# Shaping a minibinder for a plasmid stabilization protein

The target was a plasmid stabilization protein from the Bacteroidota/Chlorobiota group.

Target sequence: MSWELINSSSFVKTVNKYTKHDTQFKNELIEILRILSENPYEPKLKTHKLKGALKGSLSCSINFNLRLIFSFETVTDKFGKKREVIILETIGTHYEVY

Starting binder: MKKDKEEIVKEALDLFEFLYFNRPGQAALNKKIVKAFLEELAGKSADEAEEYYESQEENYSEEDLILIEEALRIYIALLD

In silico complex, binder last:
Amino acid sequence: MSWELINSSSFVKTVNKYTKHDTQFKNELIEILRILSENPYEPKLKTHKLKGALKGSLSCSINFNLRLIFSFETVTDKFGKKREVIILETIGTHYEVY
Amino acid sequence: MKKDKEEIVKEALDLFEFLYFNRPGQAALNKKIVKAFLEELAGKSADEAEEYYESQEENYSEEDLILIEEALRIYIALLD
Repeated sequence: MSWELINSSSFVKTVNKYTKHDTQFKNELIEILRILSENPYEPKLKTHKLKGALKGSLSCSINFNLRLIFSFETVTDKFGKKREVIILETIGTHYEVY
Repeated sequence: MKKDKEEIVKEALDLFEFLYFNRPGQAALNKKIVKAFLEELAGKSADEAEEYYESQEENYSEEDLILIEEALRIYIALLD
């Protein structure tokens, strides 16, 4: 069963920044998001927990330079039904996220 | 330099189409519904866009409403 991915405003802004003129990055991001939704534990993603200010979030690799920051959250709909989702938090370089 | 209201809508639609490629059941109808919704948002502030969304909830199926909610979030994020 696949995970629902929720776009945060920070993620939307950074996706817009990195994809606006870069079709290759668009294709790389699509593939990573597809894999993430199917299995956040997929070894290709190199998922790991973050420390410090980003504690509670995880990082996975999009490509050589860029990482995706995300977290797992439980959300409740208006009927009280709970579901677990992945919150897409932001994209940044390996050096920017540390 | 400020983007005009039609540019924001176009960017939101383009970004939505890009981000939503993996949703099960995505078809040409989904693009058409999202485009129409975003076009109604042109010139609205974040608060006005949320009010418009709430006024339209009854007009969409549950499946389509998920897509419209995502489109709203994208639009609001691009207003900066």

All structures here were computed, and every statement about binding is a prediction from a modelled interface, not a measurement.

## Binder helices 1 and 4

In round 1, F21Y/E70V/I74A decreased predicted affinity. In the starting design, binder E70 hydrogen-bonded to target N7 and binder I74 packed against target V12, both from helix 4, while binder F21 had no steady partner. Valine cannot form that side-chain hydrogen bond, and alanine has less reach than isoleucine. Either could have mattered, but the variant had no reliable pose to inspect.

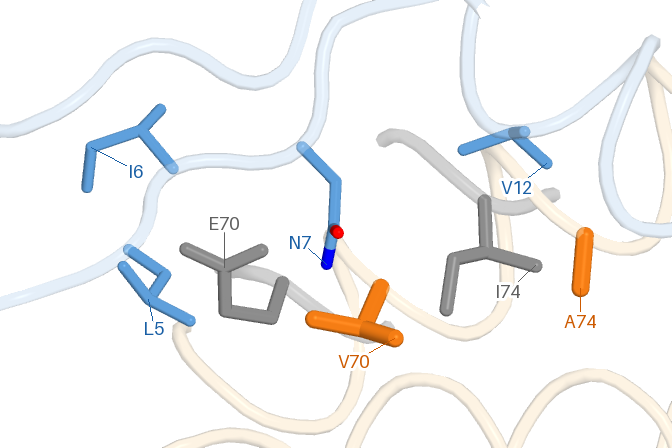
E70V and I74A near target L5, I6, N7 and V12, with old side chains gray, new ones orange and target residues blue. Dashes in these pictures mark polar contacts in a single prediction; the text goes by what most predictions agree on, which may be fewer bonds.

Round 2, L15I/F18Y/E70D, was predicted to diminish binding. On helix 1, binder L15 had touched target V12, V15 and N16, and binder F18 had lain against target V15, T19, K26, L29 and I30. The mutations moved a branch point, brought a hydroxyl to a largely nonpolar patch and shortened the partner of target N7. No dependable placement emerged, leaving the cause open.

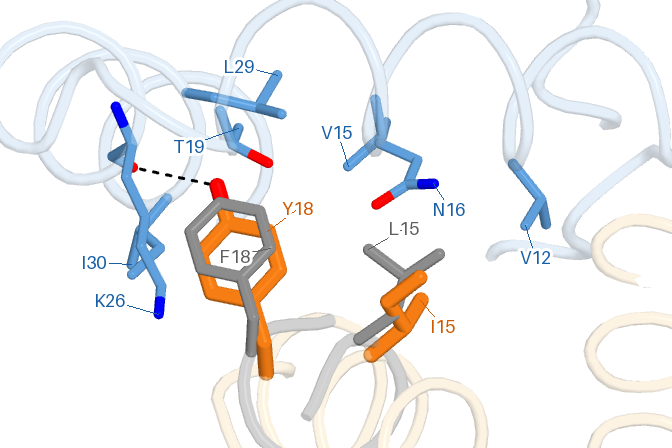
F18Y and L15I with target V12, V15, N16, T19, K26, L29 and I30.

I74V, in round 3, was predicted to be neutral. The shorter side chain only grazed target V12, which binder L19 now contacted, while binder L15 lost target V12 and V15 and binder A77 lost target S9. Close packing from position 74 therefore seemed dispensable. The starting design remained the current lead.

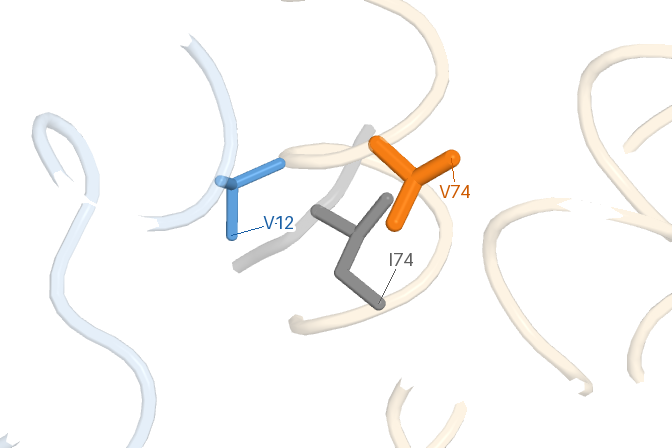
I74V beside target V12.

With F21L/E70M/D80I in round 4, the modelled interaction got weaker. Binder D80, the C-terminal residue, had packed on target K13 and formed a salt bridge with it. Isoleucine removed the side-chain charge, and methionine was a poor substitute for the hydrogen bond to target N7. These were plausible costs, though the pose was too uncertain to confirm them.

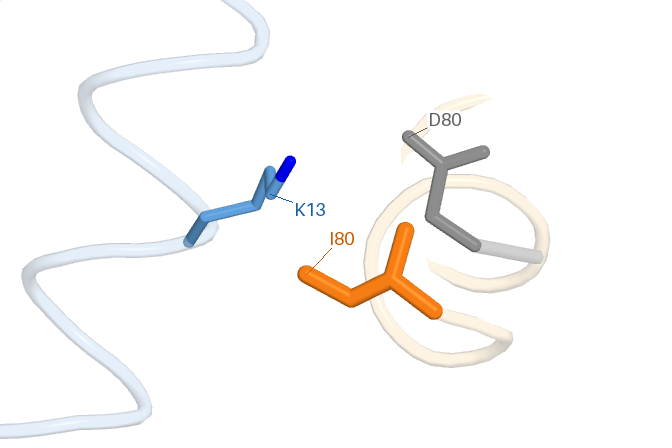
D80I beside target K13.

## The ends of the contact helices

Round 5 introduced N22W, and predicted affinity was essentially unchanged. Binder N22, at the end of helix 1, had only brushed target I30 and R34, whereas tryptophan packed against target L5, I30, L33 and R34. The contacts did not explain why this extra coverage brought no benefit, and the mutation was not kept.

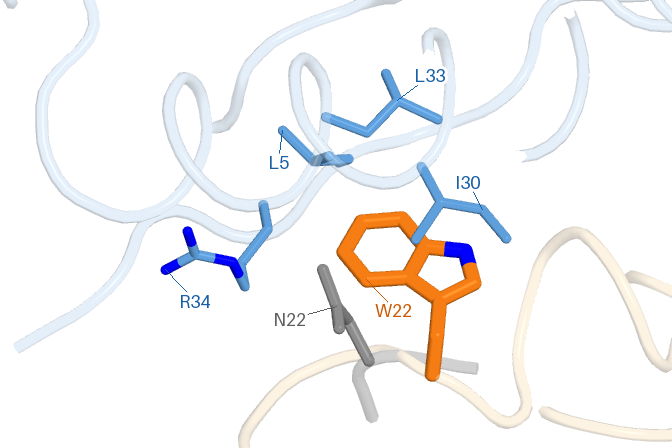
N22W with target L5, I30, L33 and R34.

F21I/A77K/D80G was predicted to destabilize the complex in round 6. Binder A77, on helix 4, had rested against target S9 and V12. Lysine put a long, charged side chain there, while glycine removed the acidic partner of target K13. Crowding and charge may both have contributed, but no trustworthy pose was found.

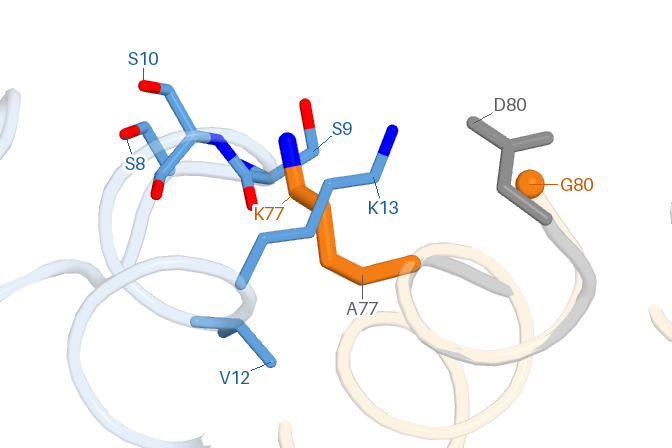
A77K and D80G, laid onto the earlier design's pose, with target S8, S9, S10, V12 and K13.

In round 7, E11Y/F21Q/A77K was predicted to be deleterious. Binder E11, on helix 1, had formed a salt bridge with target K20, which tyrosine could not replace. As in round 6, the binder lost an acid paired with a target lysine and gained a lysine of its own. Its placement was again uncertain.

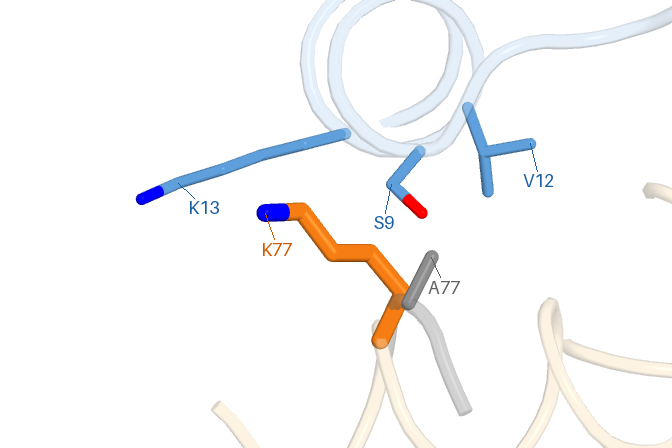
A77K near target S9, V12 and K13.

Predicted affinity decreased with L19G/F21E/I74L in round 8. Binder L19 had covered target F11 and V15. Glycine offers no side chain to that hydrophobic surface and also tends to loosen helices. This made L19G a reasonable suspect, although the model neither settled on a pose nor separated the mutations.

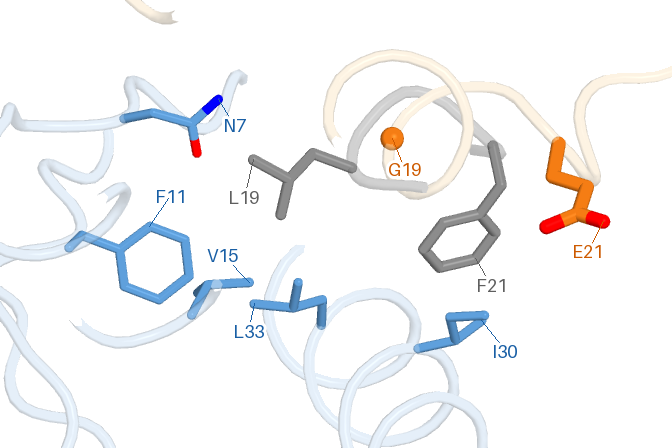
L19G and F21E, laid onto the earlier design's pose, with target N7, F11, V15, I30 and L33.

## Around target N7, F11 and V12

Round 9, M1S/L19F/E70Y, was predicted to boost binding. Binder F19 kept the leucine's contacts with target F11 and V15 and extended to target N7 and V12. Binder Y70 preserved the hydrogen bond to target N7, showing that this bond needed no charge, and position 1 had no steady contact before or after.

Elsewhere, binder E7 gained a salt bridge to target K20, binder E11 a hydrogen bond to target N16, and binder F18 a contact with target L33. Binder L15 and I74 loosened from target V12, and binder F18 from target T19. Fuller packing by the new ring may have helped, but no mutation was isolated. All three entered the current lead.

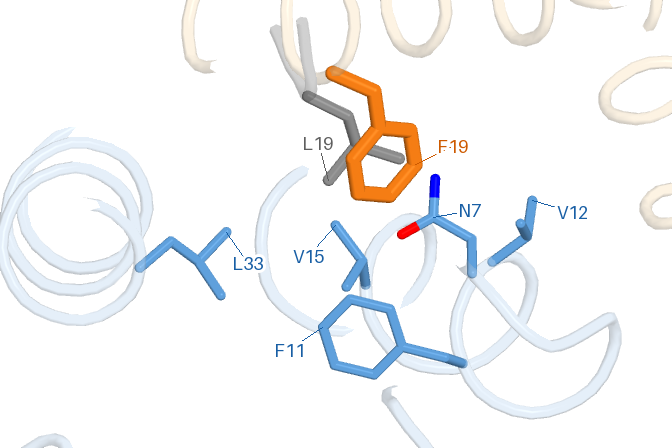
L19F with target N7, F11, V12, V15 and L33.

E11Y/L15V/A77R, in round 10, sharply decreased predicted affinity. In the current lead, binder E11 engaged both N16 and K20 of the target, and binder L15 also packed on target N16. The variant gave up that acid, shortened the leucine and set arginine against target S9 and V12. Without a credible pose, the damage could not be apportioned.

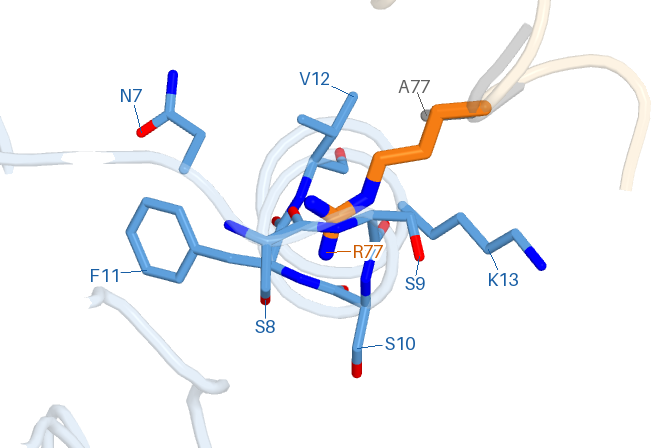
A77R, laid onto the earlier design's pose, with target N7, S8, S9, S10, F11, V12 and K13.

The modelled interaction got much weaker with F19Y/P24I/Y70W in round 11. Tyrosine added a hydroxyl where binder F19 met target N7, F11, V12 and V15, and tryptophan changed the size and geometry of the hydrogen-bonding group facing target N7. Binder P24, in a loop, had only skimmed target S2, though proline may have shaped that loop. No reliable pose distinguished these possibilities.

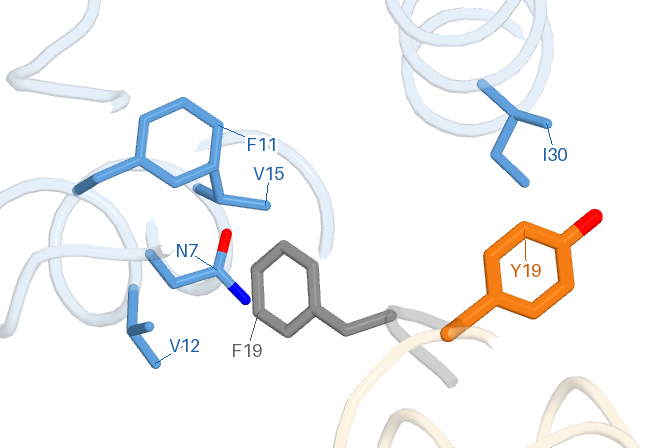
F19Y with target N7, F11, V12, V15 and I30.

In round 12, A77F alone was predicted to destabilize the complex severely, and the binder could no longer be placed with confidence. Since phenylalanine is uncharged, size was the likely problem: alanine probably sat too close to target S9 and V12 to leave room for a ring. That reading also fitted the earlier variants with lysine or arginine here.

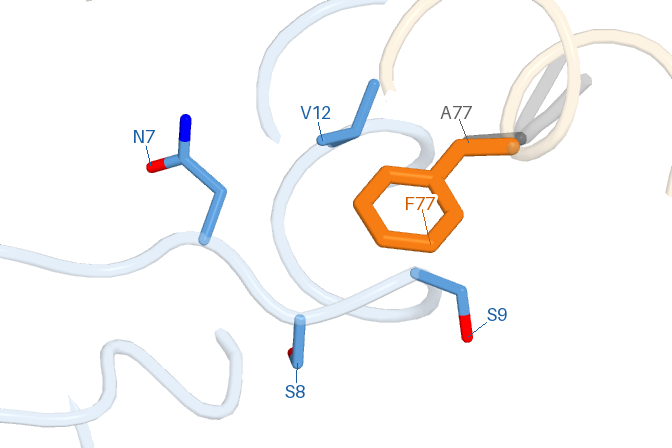
A77F near target N7, S8, S9 and V12.

Round 13, L15K/P24I/A77R, was predicted to be strongly deleterious. It put a charge where binder L15 had packed on target N16, removed the loop proline and again enlarged position 77. The pose was unresolved, but the result was consistent with limited space beside target S9 and V12.

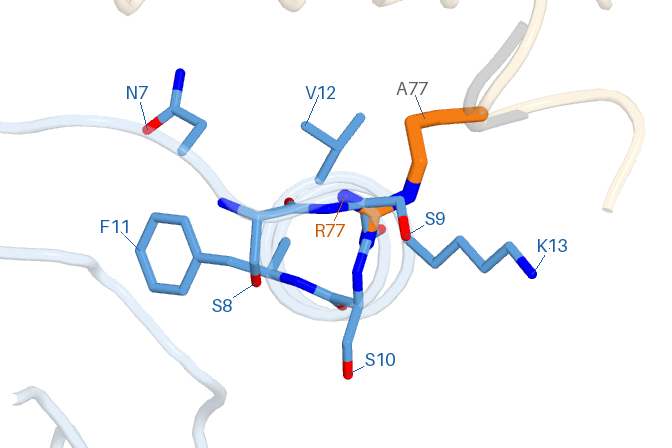
A77R, laid onto the earlier design's pose, with target N7, S8, S9, S10, F11, V12 and K13.

## Helix 1 against target K26 to S37

With F18L in round 14, predicted affinity increased greatly. Binder F18 had contacted target V15, K26, L29, I30 and L33. Leucine kept target K26, L29 and I30, gave up V15 and L33, and reached T19, while binder F19 took over target L33. The smaller, more flexible side chain probably fitted this patch better and may have let the neighboring ring settle. This single mutation joined the current lead.

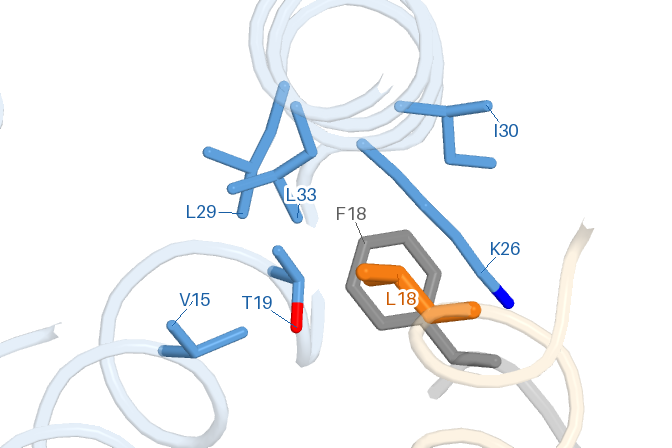
F18L with target V15, T19, K26, L29, I30 and L33.

F21A/N22A/R73K was predicted to be beneficial in round 15. By then, binder F21 lay against target L33 and R34. Its alanine replacement packed on target I30 and hydrogen-bonded through the backbone to target R34. Binder A22 met target I30 and L33 where asparagine had no steady contact, and binder P24 reached target S37. Position 73 had no steady partner in either form. Small side chains may have let the helix end approach more closely, although neither alanine was tested alone. The three mutations were carried forward together.

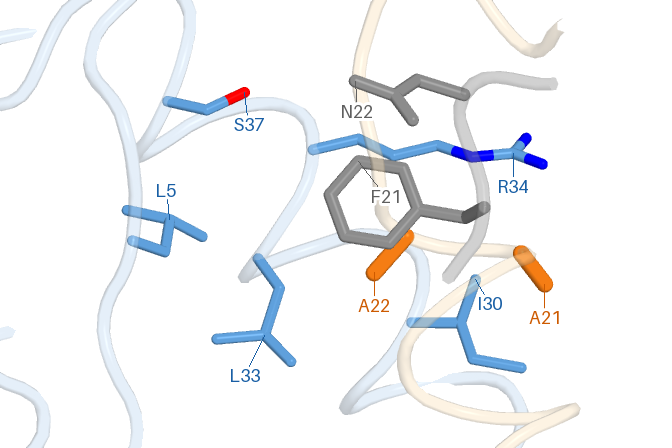
F21A and N22A with target L5, I30, L33, R34 and S37.

In round 16, L18F/A21Q/Q26D was predicted to diminish binding. The restored binder F18 traded target T19 for V15 and L29. Binder Q21 kept the alanine's contacts, and binder position 26 stayed without a steady partner. Elsewhere, binder E7 lost its salt bridge to target K20, binder E11 its packing on target N16, and binder P24 its contact with target S37. Round 14 made the phenylalanine the likeliest cause.

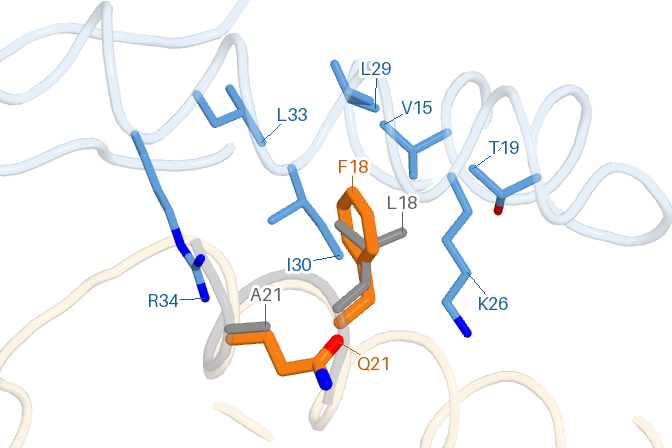
L18F and A21Q with target V15, T19, K26, L29, I30, L33 and R34.

## Helix 2 and the central binding face

E40G, in round 17, left the modelled interaction about as strong as before. This helix 2 position had no steady target contact with either residue, and the loss of binder P24's contact with target S37 carried no evident cost. The current lead was retained.

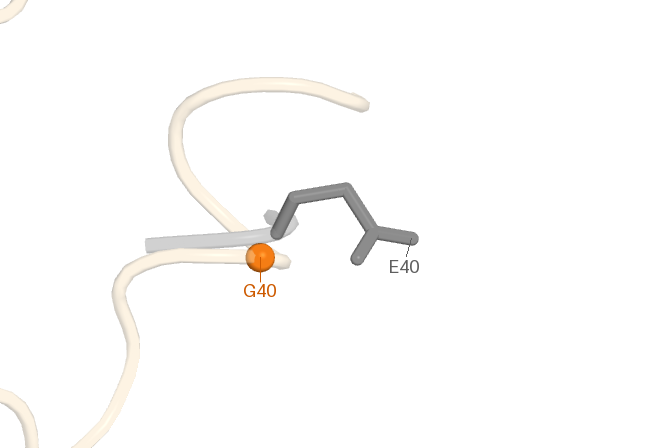
E40G, with no target residue close enough to be drawn.

Round 18, L15V/L18I/I74Y, was predicted to destabilize the complex greatly. Binder V15 touched target V12 and N16, where leucine had touched target V15 and N16. Binder I18 kept the leucine's partners, target T19, K26 and I30, and binder F19 gained target L88. Binder Y74 packed on target N7 and V12 and hydrogen-bonded to N7, while binder Y70 lost that bond and binder A22 lost target I30. These exchanges did not readily explain so large a drop. One possibility is that valine and isoleucine, which branch next to the backbone, suited helix 1 less well than leucine.

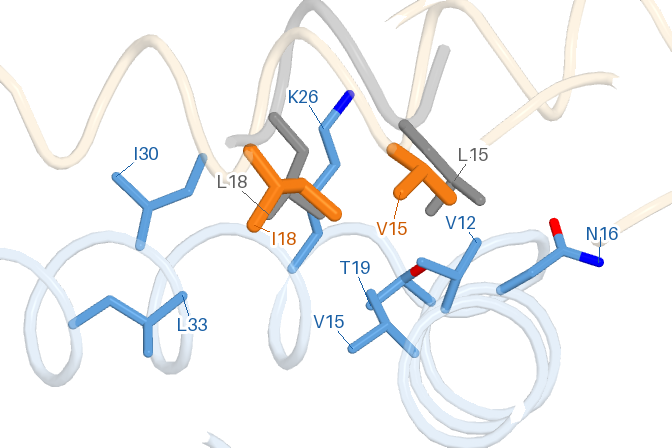
L18I and L15V with target V12, V15, N16, T19, K26, I30 and L33.

## The assembled interface

The best design came from round 15 and carried M1S/F18L/L19F/F21A/N22A/E70Y/R73K. Its interface was modelled with confidence, and its predicted affinity was far above that of the starting design.

Final binder: SKKDKEEIVKEALDLFELFYAARPGQAALNKKIVKAFLEELAGKSADEAEEYYESQEENYSEEDLILIEYALKIYIALLD

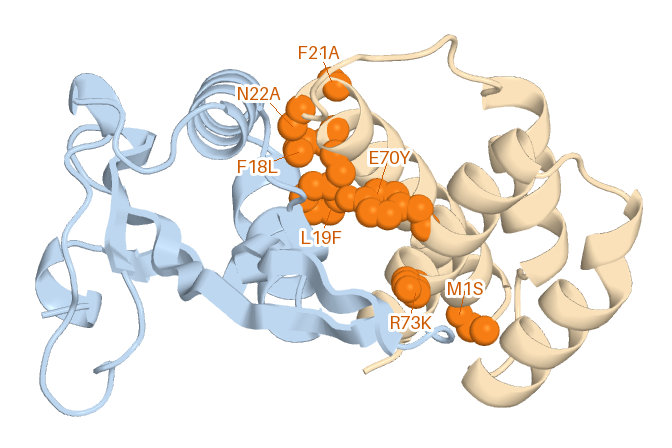
The final complex, with the target pale blue, the binder pale orange and side chains that differ from the start as orange spheres.

The predictions favored a closely fitted hydrophobic face on binder helix 1. The clearest preference was leucine over phenylalanine at binder position 18, against target T19, K26 and I30. Beside it, binder F19 covered target N7, F11 and V15, and binder L15 met target V15 and N16. Alanines at binder positions 21 and 22 suited the surface at target I30, L33 and R34, though the evidence for them came from a combined change.

The favored polar contacts were binder E7 and E11 facing target K20, with E11 also bonding to target N16, and binder Y70 hydrogen-bonding to target N7. Helix 4 needed a small residue, alanine, at position 77 against target S9 and V12. Binder L78 packed on target V12 and N16, and binder D80 lay against target K13.

Above all, the predictions argued against bulk at binder position 77 and an aromatic ring at 18. Combinations that removed the acid at binder position 11 or 80, replaced L15, or put glycine or tyrosine at 19 also fared poorly, with individual blame uncertain. Extra contact alone, as with tryptophan at 22, was not enough to increase predicted affinity.